Side-chain replacements in a nanobody against a thioredoxin family protein

The target is a thioredoxin family protein from Bacteroidota.

Target sequence: MNWLELNSESELSEIEKISFAHPVVVFKHSTRCPVSVFAKKTFEREWKMPQDEFPVYLLDLLSFRSVSNAVAEKFNVIHQSPQLIVLQNGKVIYAESHEAISANDAAKAASATVS

Starting nanobody, numbered sequentially along the chain: QVQLQESGGGLVQAGGSLTLSCAVSGLTSSIYSMGWFRQAPGKEREFVAAINWKDGRTYYTDSVKGRFTISRDNAKNTVFLQMNSLKPEDTAVYYCAAGNERLLYKAVLEKEYKYWGQGTQVTVSS

Here is the predicted structure of the unmutated complex.
Amino acid sequence: MNWLELNSESELSEIEKISFAHPVVVFKHSTRCPVSVFAKKTFEREWKMPQDEFPVYLLDLLSFRSVSNAVAEKFNVIHQSPQLIVLQNGKVIYAESHEAISANDAAKAASATVS
Amino acid sequence: QVQLQESGGGLVQAGGSLTLSCAVSGLTSSIYSMGWFRQAPGKEREFVAAINWKDGRTYYTDSVKGRFTISRDNAKNTVFLQMNSLKPEDTAVYYCAAGNERLLYKAVLEKEYKYWGQGTQVTVSS
Repeated sequence: MNWLELNSESELSEIEKISFAHPVVVFKHSTRCPVSVFAKKTFEREWKMPQDEFPVYLLDLLSFRSVSNAVAEKFNVIHQSPQLIVLQNGKVIYAESHEAISANDAAKAASATVS
Repeated sequence: QVQLQESGGGLVQAGGSLTLSCAVSGLTSSIYSMGWFRQAPGKEREFVAAINWKDGRTYYTDSVKGRFTISRDNAKNTVFLQMNSLKPEDTAVYYCAAGNERLLYKAVLEKEYKYWGQGTQVTVSS
């Protein structure tokens, strides 16, 4: 899995710009939470989209709390941990948390809008 | 030295069509992306379309999908932007750009482009 790291609030502006041309995945996780670790491993196993063509970002909530807050504010989404978000045109088109996170459903949401 | 020159801008009525051209000189093997950006009065410059110079794959901002087509002519070292079904909202200065970014989704970002043309004005009247 070739994760892009989301480590700064300036990268959120870039993610928004990319989302106007291609859907973007943001995965928020905590390395100290077993639910989060399991959800990340499950996502990595099930994600089948080409990694060099699909932007998938990983946000470490323990290291980058201010960035996590900025995601919730900028995209108007209630924070959860773990949480998977798919962005398009600056808006959330898929958001799920904990055991409801589904790589297949996220990919379907992204594919329904890609022309 | 990579140099870019846009042409083809002008005044057109809403619903009309226009083709922009970008003549490229001094291309090097390090150039992987060519793109079109636009800047409307009072707005930040925004991404319109990009083409990967090696494989011909394209990206478009969602507001122009189905209306605009980016293409290239390798023999003439020229990039085109065919603009159909034009709207007043498409009024802007259009810029051609070249950069070394290989990842198409990153080619939407201005910072990935080292070389820029001077721009050509497109005005769409109602």

All structures and effects on binding described here come from computation, not experiment.

The first variant changes the nanobody's Arg57 to Val, Val108 to Trp and Leu109 to Arg. Binding is predicted to suffer greatly. In the starting design, Arg57 in CDR2 forms a salt bridge with target Glu53. In CDR3, Val108 and Leu109 lie against target Ile18, and Leu109 also meets Glu14 and Lys17 on the same helix. The variant has no reliable pose. Lost charge pairing and crowding at the helix are both plausible causes, and the starting design remains the reference.

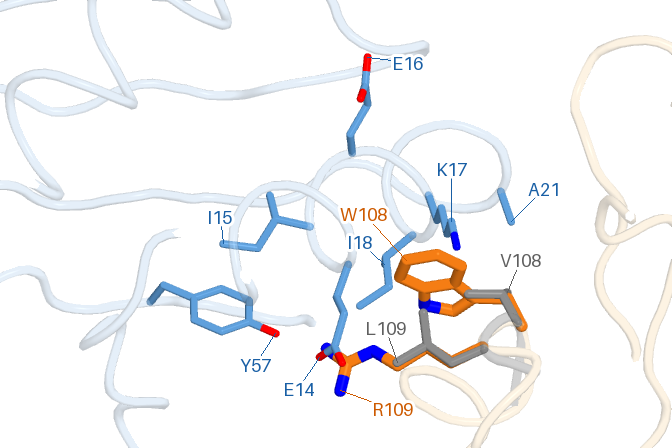
Leu109 to Arg and Val108 to Trp, laid onto the earlier pose near target Glu14, Lys17 and Ile18, with old side chains gray, new ones orange and target residues blue. These views use one predicted model apiece and draw its polar contacts as dashes; the discussion ignores those that don't recur across predictions.

Next, Tyr105 in CDR3 is changed to Lys. Predicted affinity is sharply reduced. The tyrosine rests against target Leu4, Ile18, Glu53 and Pro55, a largely nonpolar patch, whereas the lysine variant cannot be placed with confidence. A slender, charged chain is presumably a poor substitute for a broad ring here, despite the acid nearby.

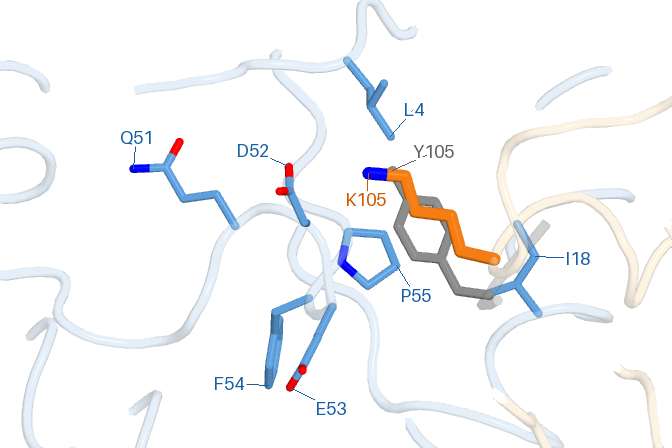
Tyr105 to Lys, with target Leu4, Ile18, Glu53 and Pro55.

The Arg57 to Ser variant is expected to bind less strongly. Serine keeps no steady contact with the target. Short and uncharged, it cannot reproduce the salt bridge to target Glu53, which suggests that this ion pair contributes to binding.

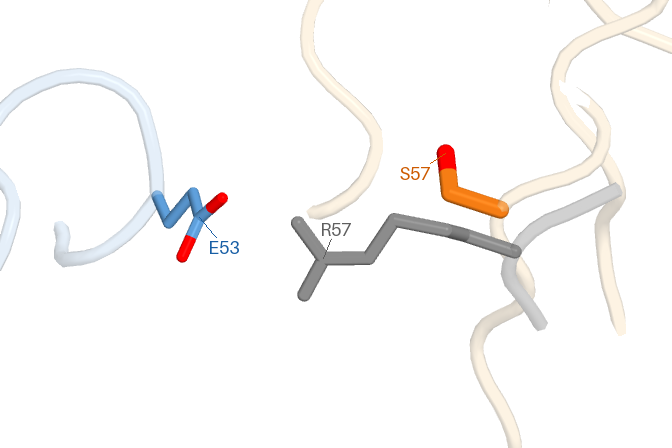
Arg57 to Ser, with target Glu53.

Another variant combines Arg57 to His, Leu103 to Tyr and Tyr105 to Arg. On this prediction, binding would be much weaker. The reference's Leu103, in CDR3, only grazes target Asp52, but the other replacements remove the salt-bridging arginine and the ring on the nonpolar patch. No dependable pose emerges, and the effects cannot be separated.

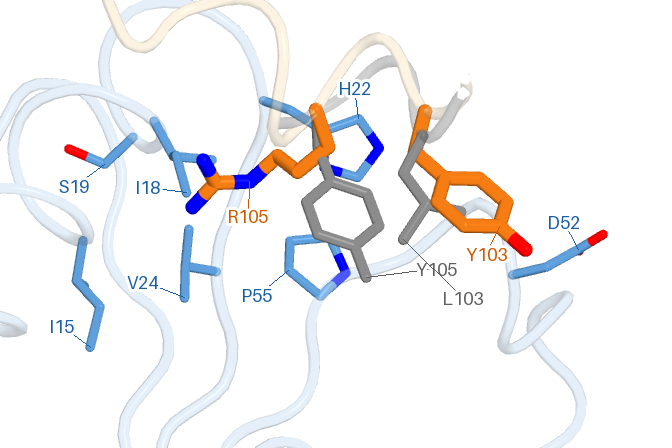
Tyr105 to Arg and Leu103 to Tyr, laid onto the earlier pose near target Ile18, His22, Asp52 and Pro55.

With Tyr105 to Arg alone, modelled binding is greatly reduced. Again the pose is uncertain, so this replacement could by itself account for the preceding result. Arginine has a flat end group, but its charge probably suits target Leu4, Ile18 and Pro55 no better than lysine's does.

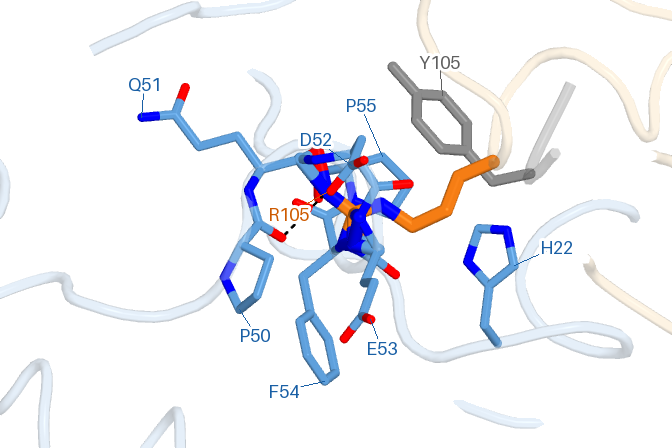
Tyr105 to Arg, with target His22, Asp52, Glu53 and Pro55.

Changing Tyr105 to Phe, Val108 to Pro and Leu109 to Tyr together hurts predicted binding badly. All the original residues touch target Ile18, and no trustworthy arrangement replaces theirs. Phenylalanine drops a hydroxyl, proline constrains the backbone and tyrosine adds bulk, and any of these might disturb the fit. The starting design is still the reference.

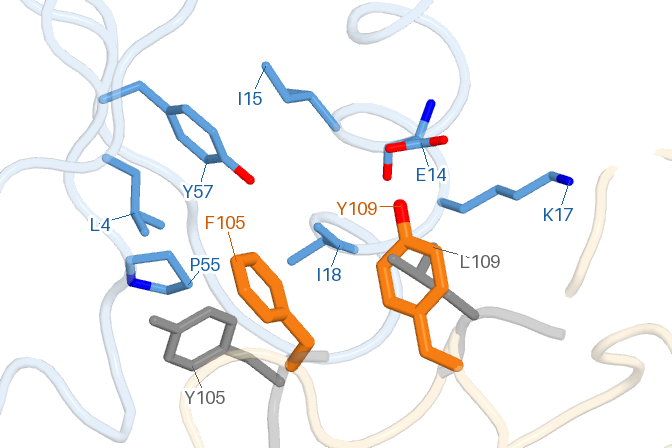
Tyr105 to Phe and Leu109 to Tyr, with target Leu4, Glu14, Ile18 and Pro55.

When Tyr59 in CDR2 becomes Asn, computed binding improves. Tyrosine simply leans on target His22, while asparagine both touches it and forms a hydrogen bond with it. A compact polar group seems well matched to the imidazole, which can donate or accept such bonds. This variant becomes the reference.

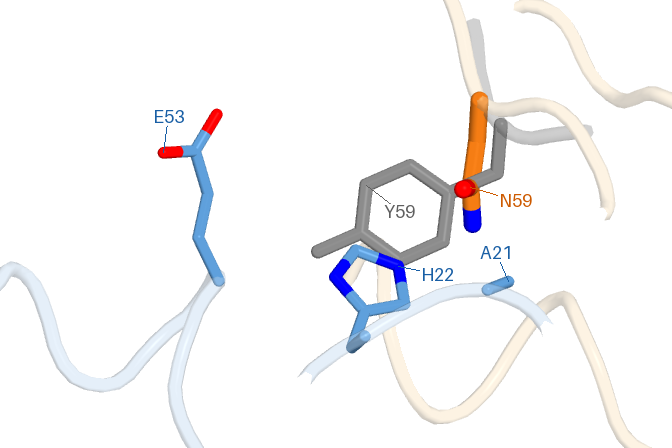
Tyr59 to Asn, with target Ala21, His22 and Glu53.

Expected affinity after Arg57 to Asp, Tyr105 to Met and Leu109 to Tyr is far lower. In the new reference, Arg57 pairs with both Asp52 and Glu53 of the target, so an aspartate would face like charges. The ring at 105 and the leucine on target Glu14 and Ile18 are also replaced. With no credible pose, repulsion is only one possible explanation.

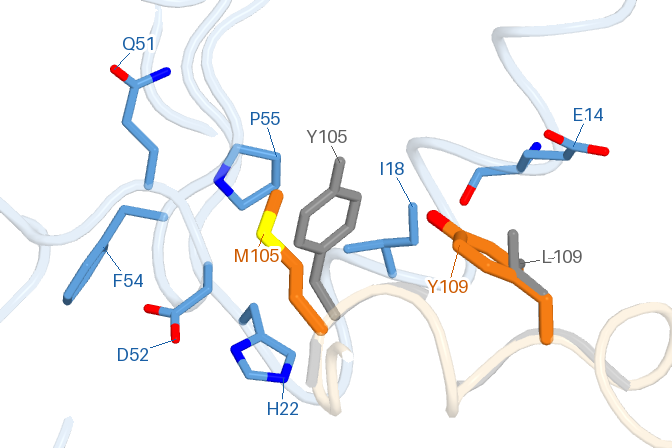
Tyr105 to Met and Leu109 to Tyr, laid onto the earlier pose near target Glu14, Ile18, Asp52 and Pro55.

The Tyr105 to Asn variant is predicted to bind much less strongly. The reference tyrosine spans target Leu4, Ile18, His22, Asp52 and Pro55, and its backbone hydrogen-bonds to that of Asp52. The asparagine variant finds no settled position. Since asparagine is neutral, avoiding charge is apparently not enough, and the patch seems to need a broad surface to cover it.

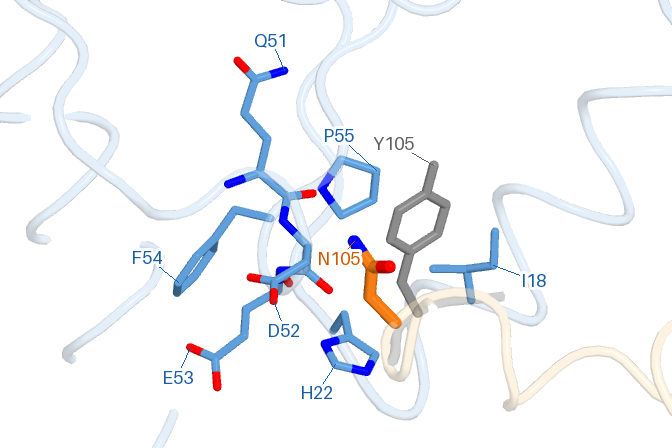
Tyr105 to Asn, laid onto the earlier pose near target Ile18, His22, Asp52 and Pro55.

On this prediction, Tyr105 to Trp would make binding stronger. The indole keeps the contacts with target Leu4, Ile18, His22 and Pro55 and meets Glu53 in place of Asp52, while the nanobody's Lys111 gains packing against target Glu14. The larger ring system probably covers the patch better, enough to outweigh the loss of the Arg57 bridge to target Asp52 and of the Asn59 hydrogen bond and packing with target His22. The reference now carries Asn59 and Trp105.

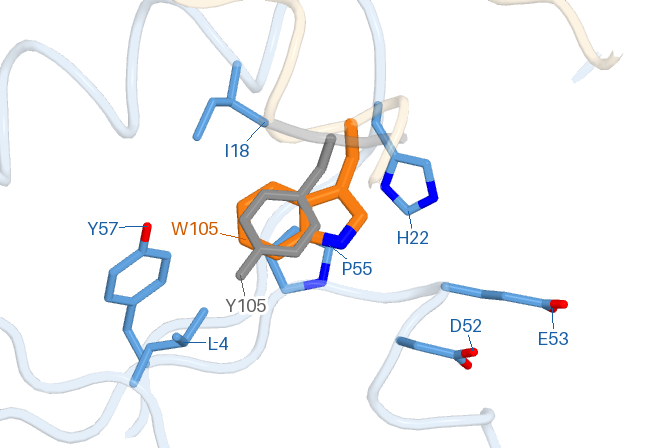
Tyr105 to Trp, with target Leu4, Ile18, His22, Glu53 and Pro55.

Modelled binding after Asn59 to Ser, Leu103 to Ile and Ala107 to Leu is improved. Asn59 only brushes target Ala21 in the reference, whereas serine restores a hydrogen bond to target His22. Isoleucine lies against target Asp52 as leucine does, and neither residue at 107, in CDR3, holds a steady contact. Elsewhere, Arg57 regains its bridge to target Asp52, and Leu104 gains packing on target His22 and a backbone hydrogen bond with Asp52. Asp62 loses a hydrogen bond to target Gln88, and Lys111 its packing on target Glu14. No single replacement can be credited, and all three pass into the reference.

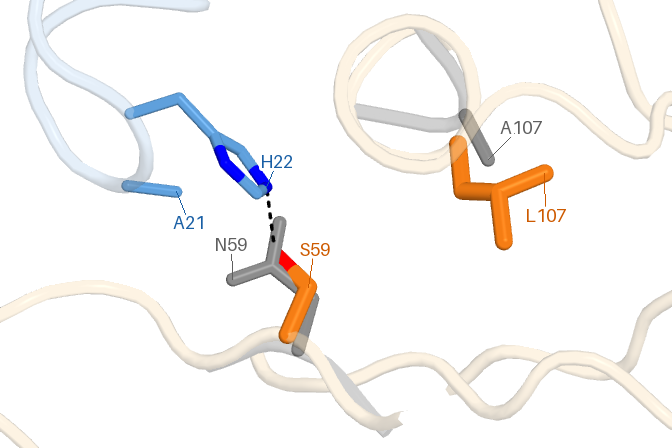
Asn59 to Ser and Ala107 to Leu, with target Ala21 and His22.

The combination of Arg57 to Lys, Trp105 to Phe and Val108 to Tyr does severe harm to predicted binding. Lysine bridges to target Glu53 as well as Asp52. Tyr108 extends beyond target Ile18 to Lys17, Phe20 and Ala21, and hydrogen-bonds to the Lys17 backbone. Phe105, however, loses tryptophan's contact with target Glu53 and its hydrogen bond to the target Gln51 backbone, and Asp62 stops packing against target Asn89. Added contacts evidently do not guarantee a better interface.

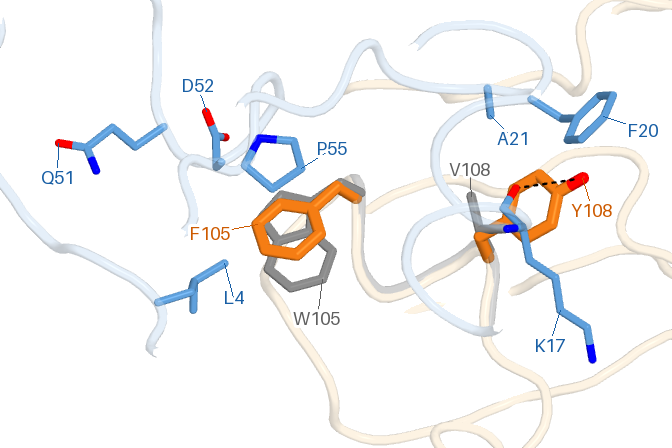
Trp105 to Phe and Val108 to Tyr, with target Leu4, Lys17, Phe20, Ala21 and Gln51.

With Trp105 to Phe alone, computed binding suffers heavily. Phenylalanine still covers much of the patch and makes a backbone hydrogen bond to target Tyr57, but it loses the Glu53 contact and the hydrogen bonds to the target's Gln51 and Asp52 backbones. Asp62 again loses its packing on target Asn89. An aromatic ring alone thus seems insufficient, and the indole's size and NH donor may both matter. Trp105 stays.

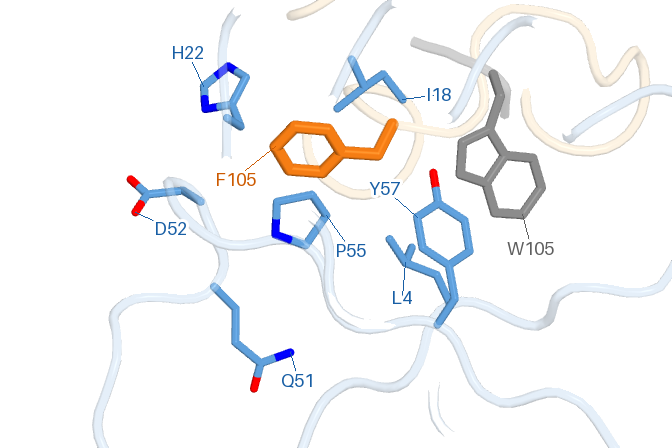
Trp105 to Phe, with the old binder laid onto the new pose near target Leu4, Ile18, Gln51, Asp52 and Tyr57.

Predicted affinity after Ile103 to Val is essentially unchanged. Both branched side chains rest against target Asp52, so isoleucine's extra carbon appears to add little. The reference keeps Ile103.

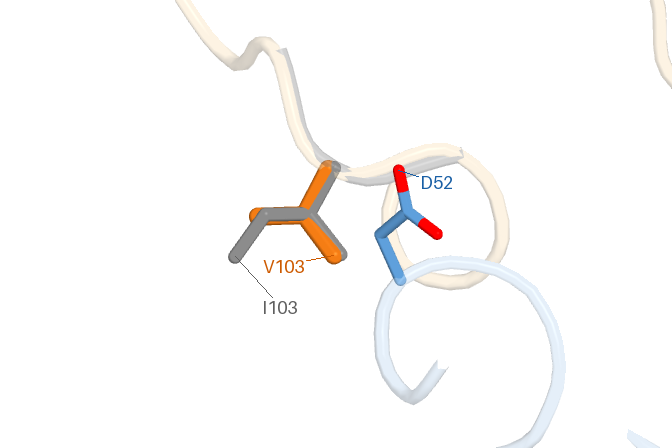
Ile103 to Val, with target Asp52.

The Ser59 to Thr variant is expected to bind about as strongly. Threonine preserves the hydrogen bond to target His22, presumably through its equivalent hydroxyl, and the loss of contact between Leu104 and target Glu53 has no evident cost. Ser59 is retained.

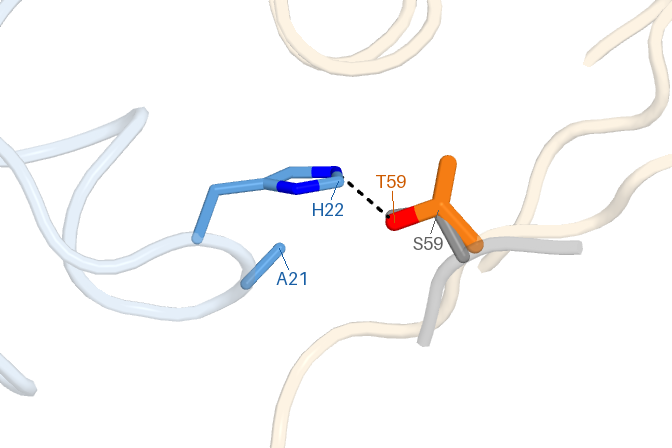
Ser59 to Thr, with target Ala21 and His22.

On this prediction, Ser59 to Gln, Leu104 to Tyr and Leu109 to His would make binding far weaker. The original residues hold target His22, the Asp52 and Glu53 loop, and the helix at Glu14 and Ile18. The variant yields no reliable pose. Longer or more polar side chains may fit these places poorly, but their separate effects are unknown.

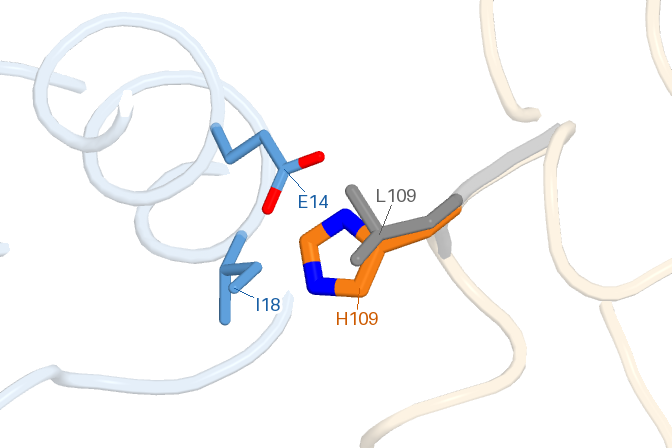
Leu109 to His, laid onto the earlier pose near target Glu14 and Ile18.

Modelled binding after Leu104 to Lys, Val108 to Tyr and Leu109 to Phe is greatly reduced. A charged chain replaces the leucine on target His22 and Glu53, and rings replace the aliphatic pair on target Ile18. Crowding at the helix is conceivable, but the pose is too uncertain to show a cause, and the reference stands.

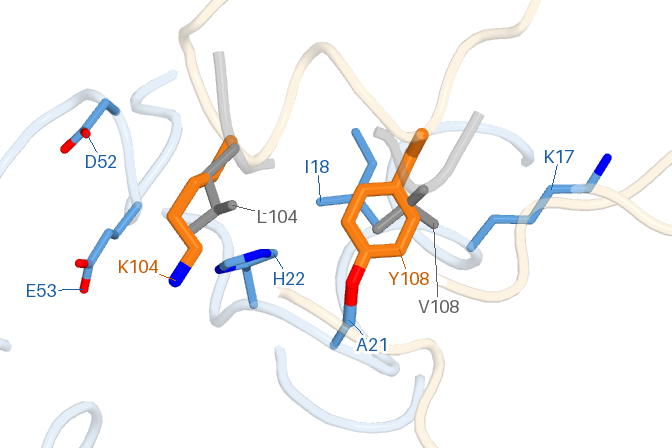
Leu104 to Lys and Val108 to Tyr, with target Lys17, Ile18, His22 and Glu53.

The best design carries Tyr59 to Ser, Leu103 to Ile, Tyr105 to Trp and Ala107 to Leu. It is predicted to bind far better than the starting nanobody, with a confidently modelled interface.

Final sequence: QVQLQESGGGLVQAGGSLTLSCAVSGLTSSIYSMGWFRQAPGKEREFVAAINWKDGRTSYTDSVKGRFTISRDNAKNTVFLQMNSLKPEDTAVYYCAAGNERILWKLVLEKEYKYWGQGTQVTVSS

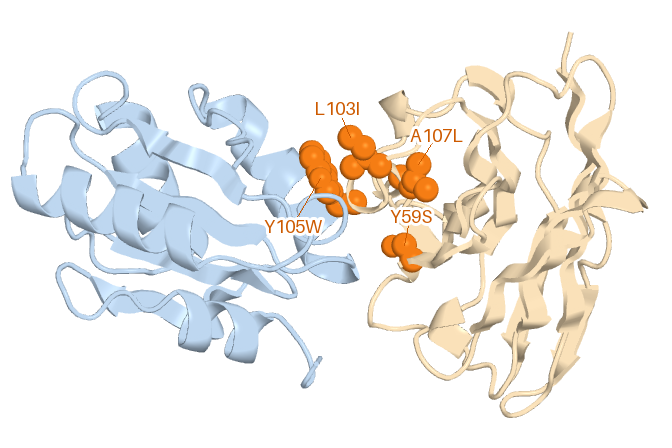
The final complex, with the target pale blue, the nanobody pale orange and side chains that differ from the start as orange spheres.

Above all, the predictions favor tryptophan at nanobody position 105, covering target Leu4, Ile18, His22 and Pro55 and hydrogen-bonding to the backbone of Gln51 and Asp52. Lysine, arginine, asparagine and phenylalanine are best avoided there. They also favor a positive side chain at 57, facing target Asp52 and Glu53, and a small hydrogen-bonding one at 59, facing target His22. Isoleucine and valine serve equally at 103.

Leu104 on the target's acidic loop, and Val108 and Leu109 on target Ile18, are best kept aliphatic, although bulkier or charged substitutes appear only in combinations. The remaining support in the model comes from residues never varied: framework Phe47 on target Ala21, framework Asp62 hydrogen-bonded to target Asn89 and the Phe20 backbone, and Lys111 in CDR3 paired with target Glu14.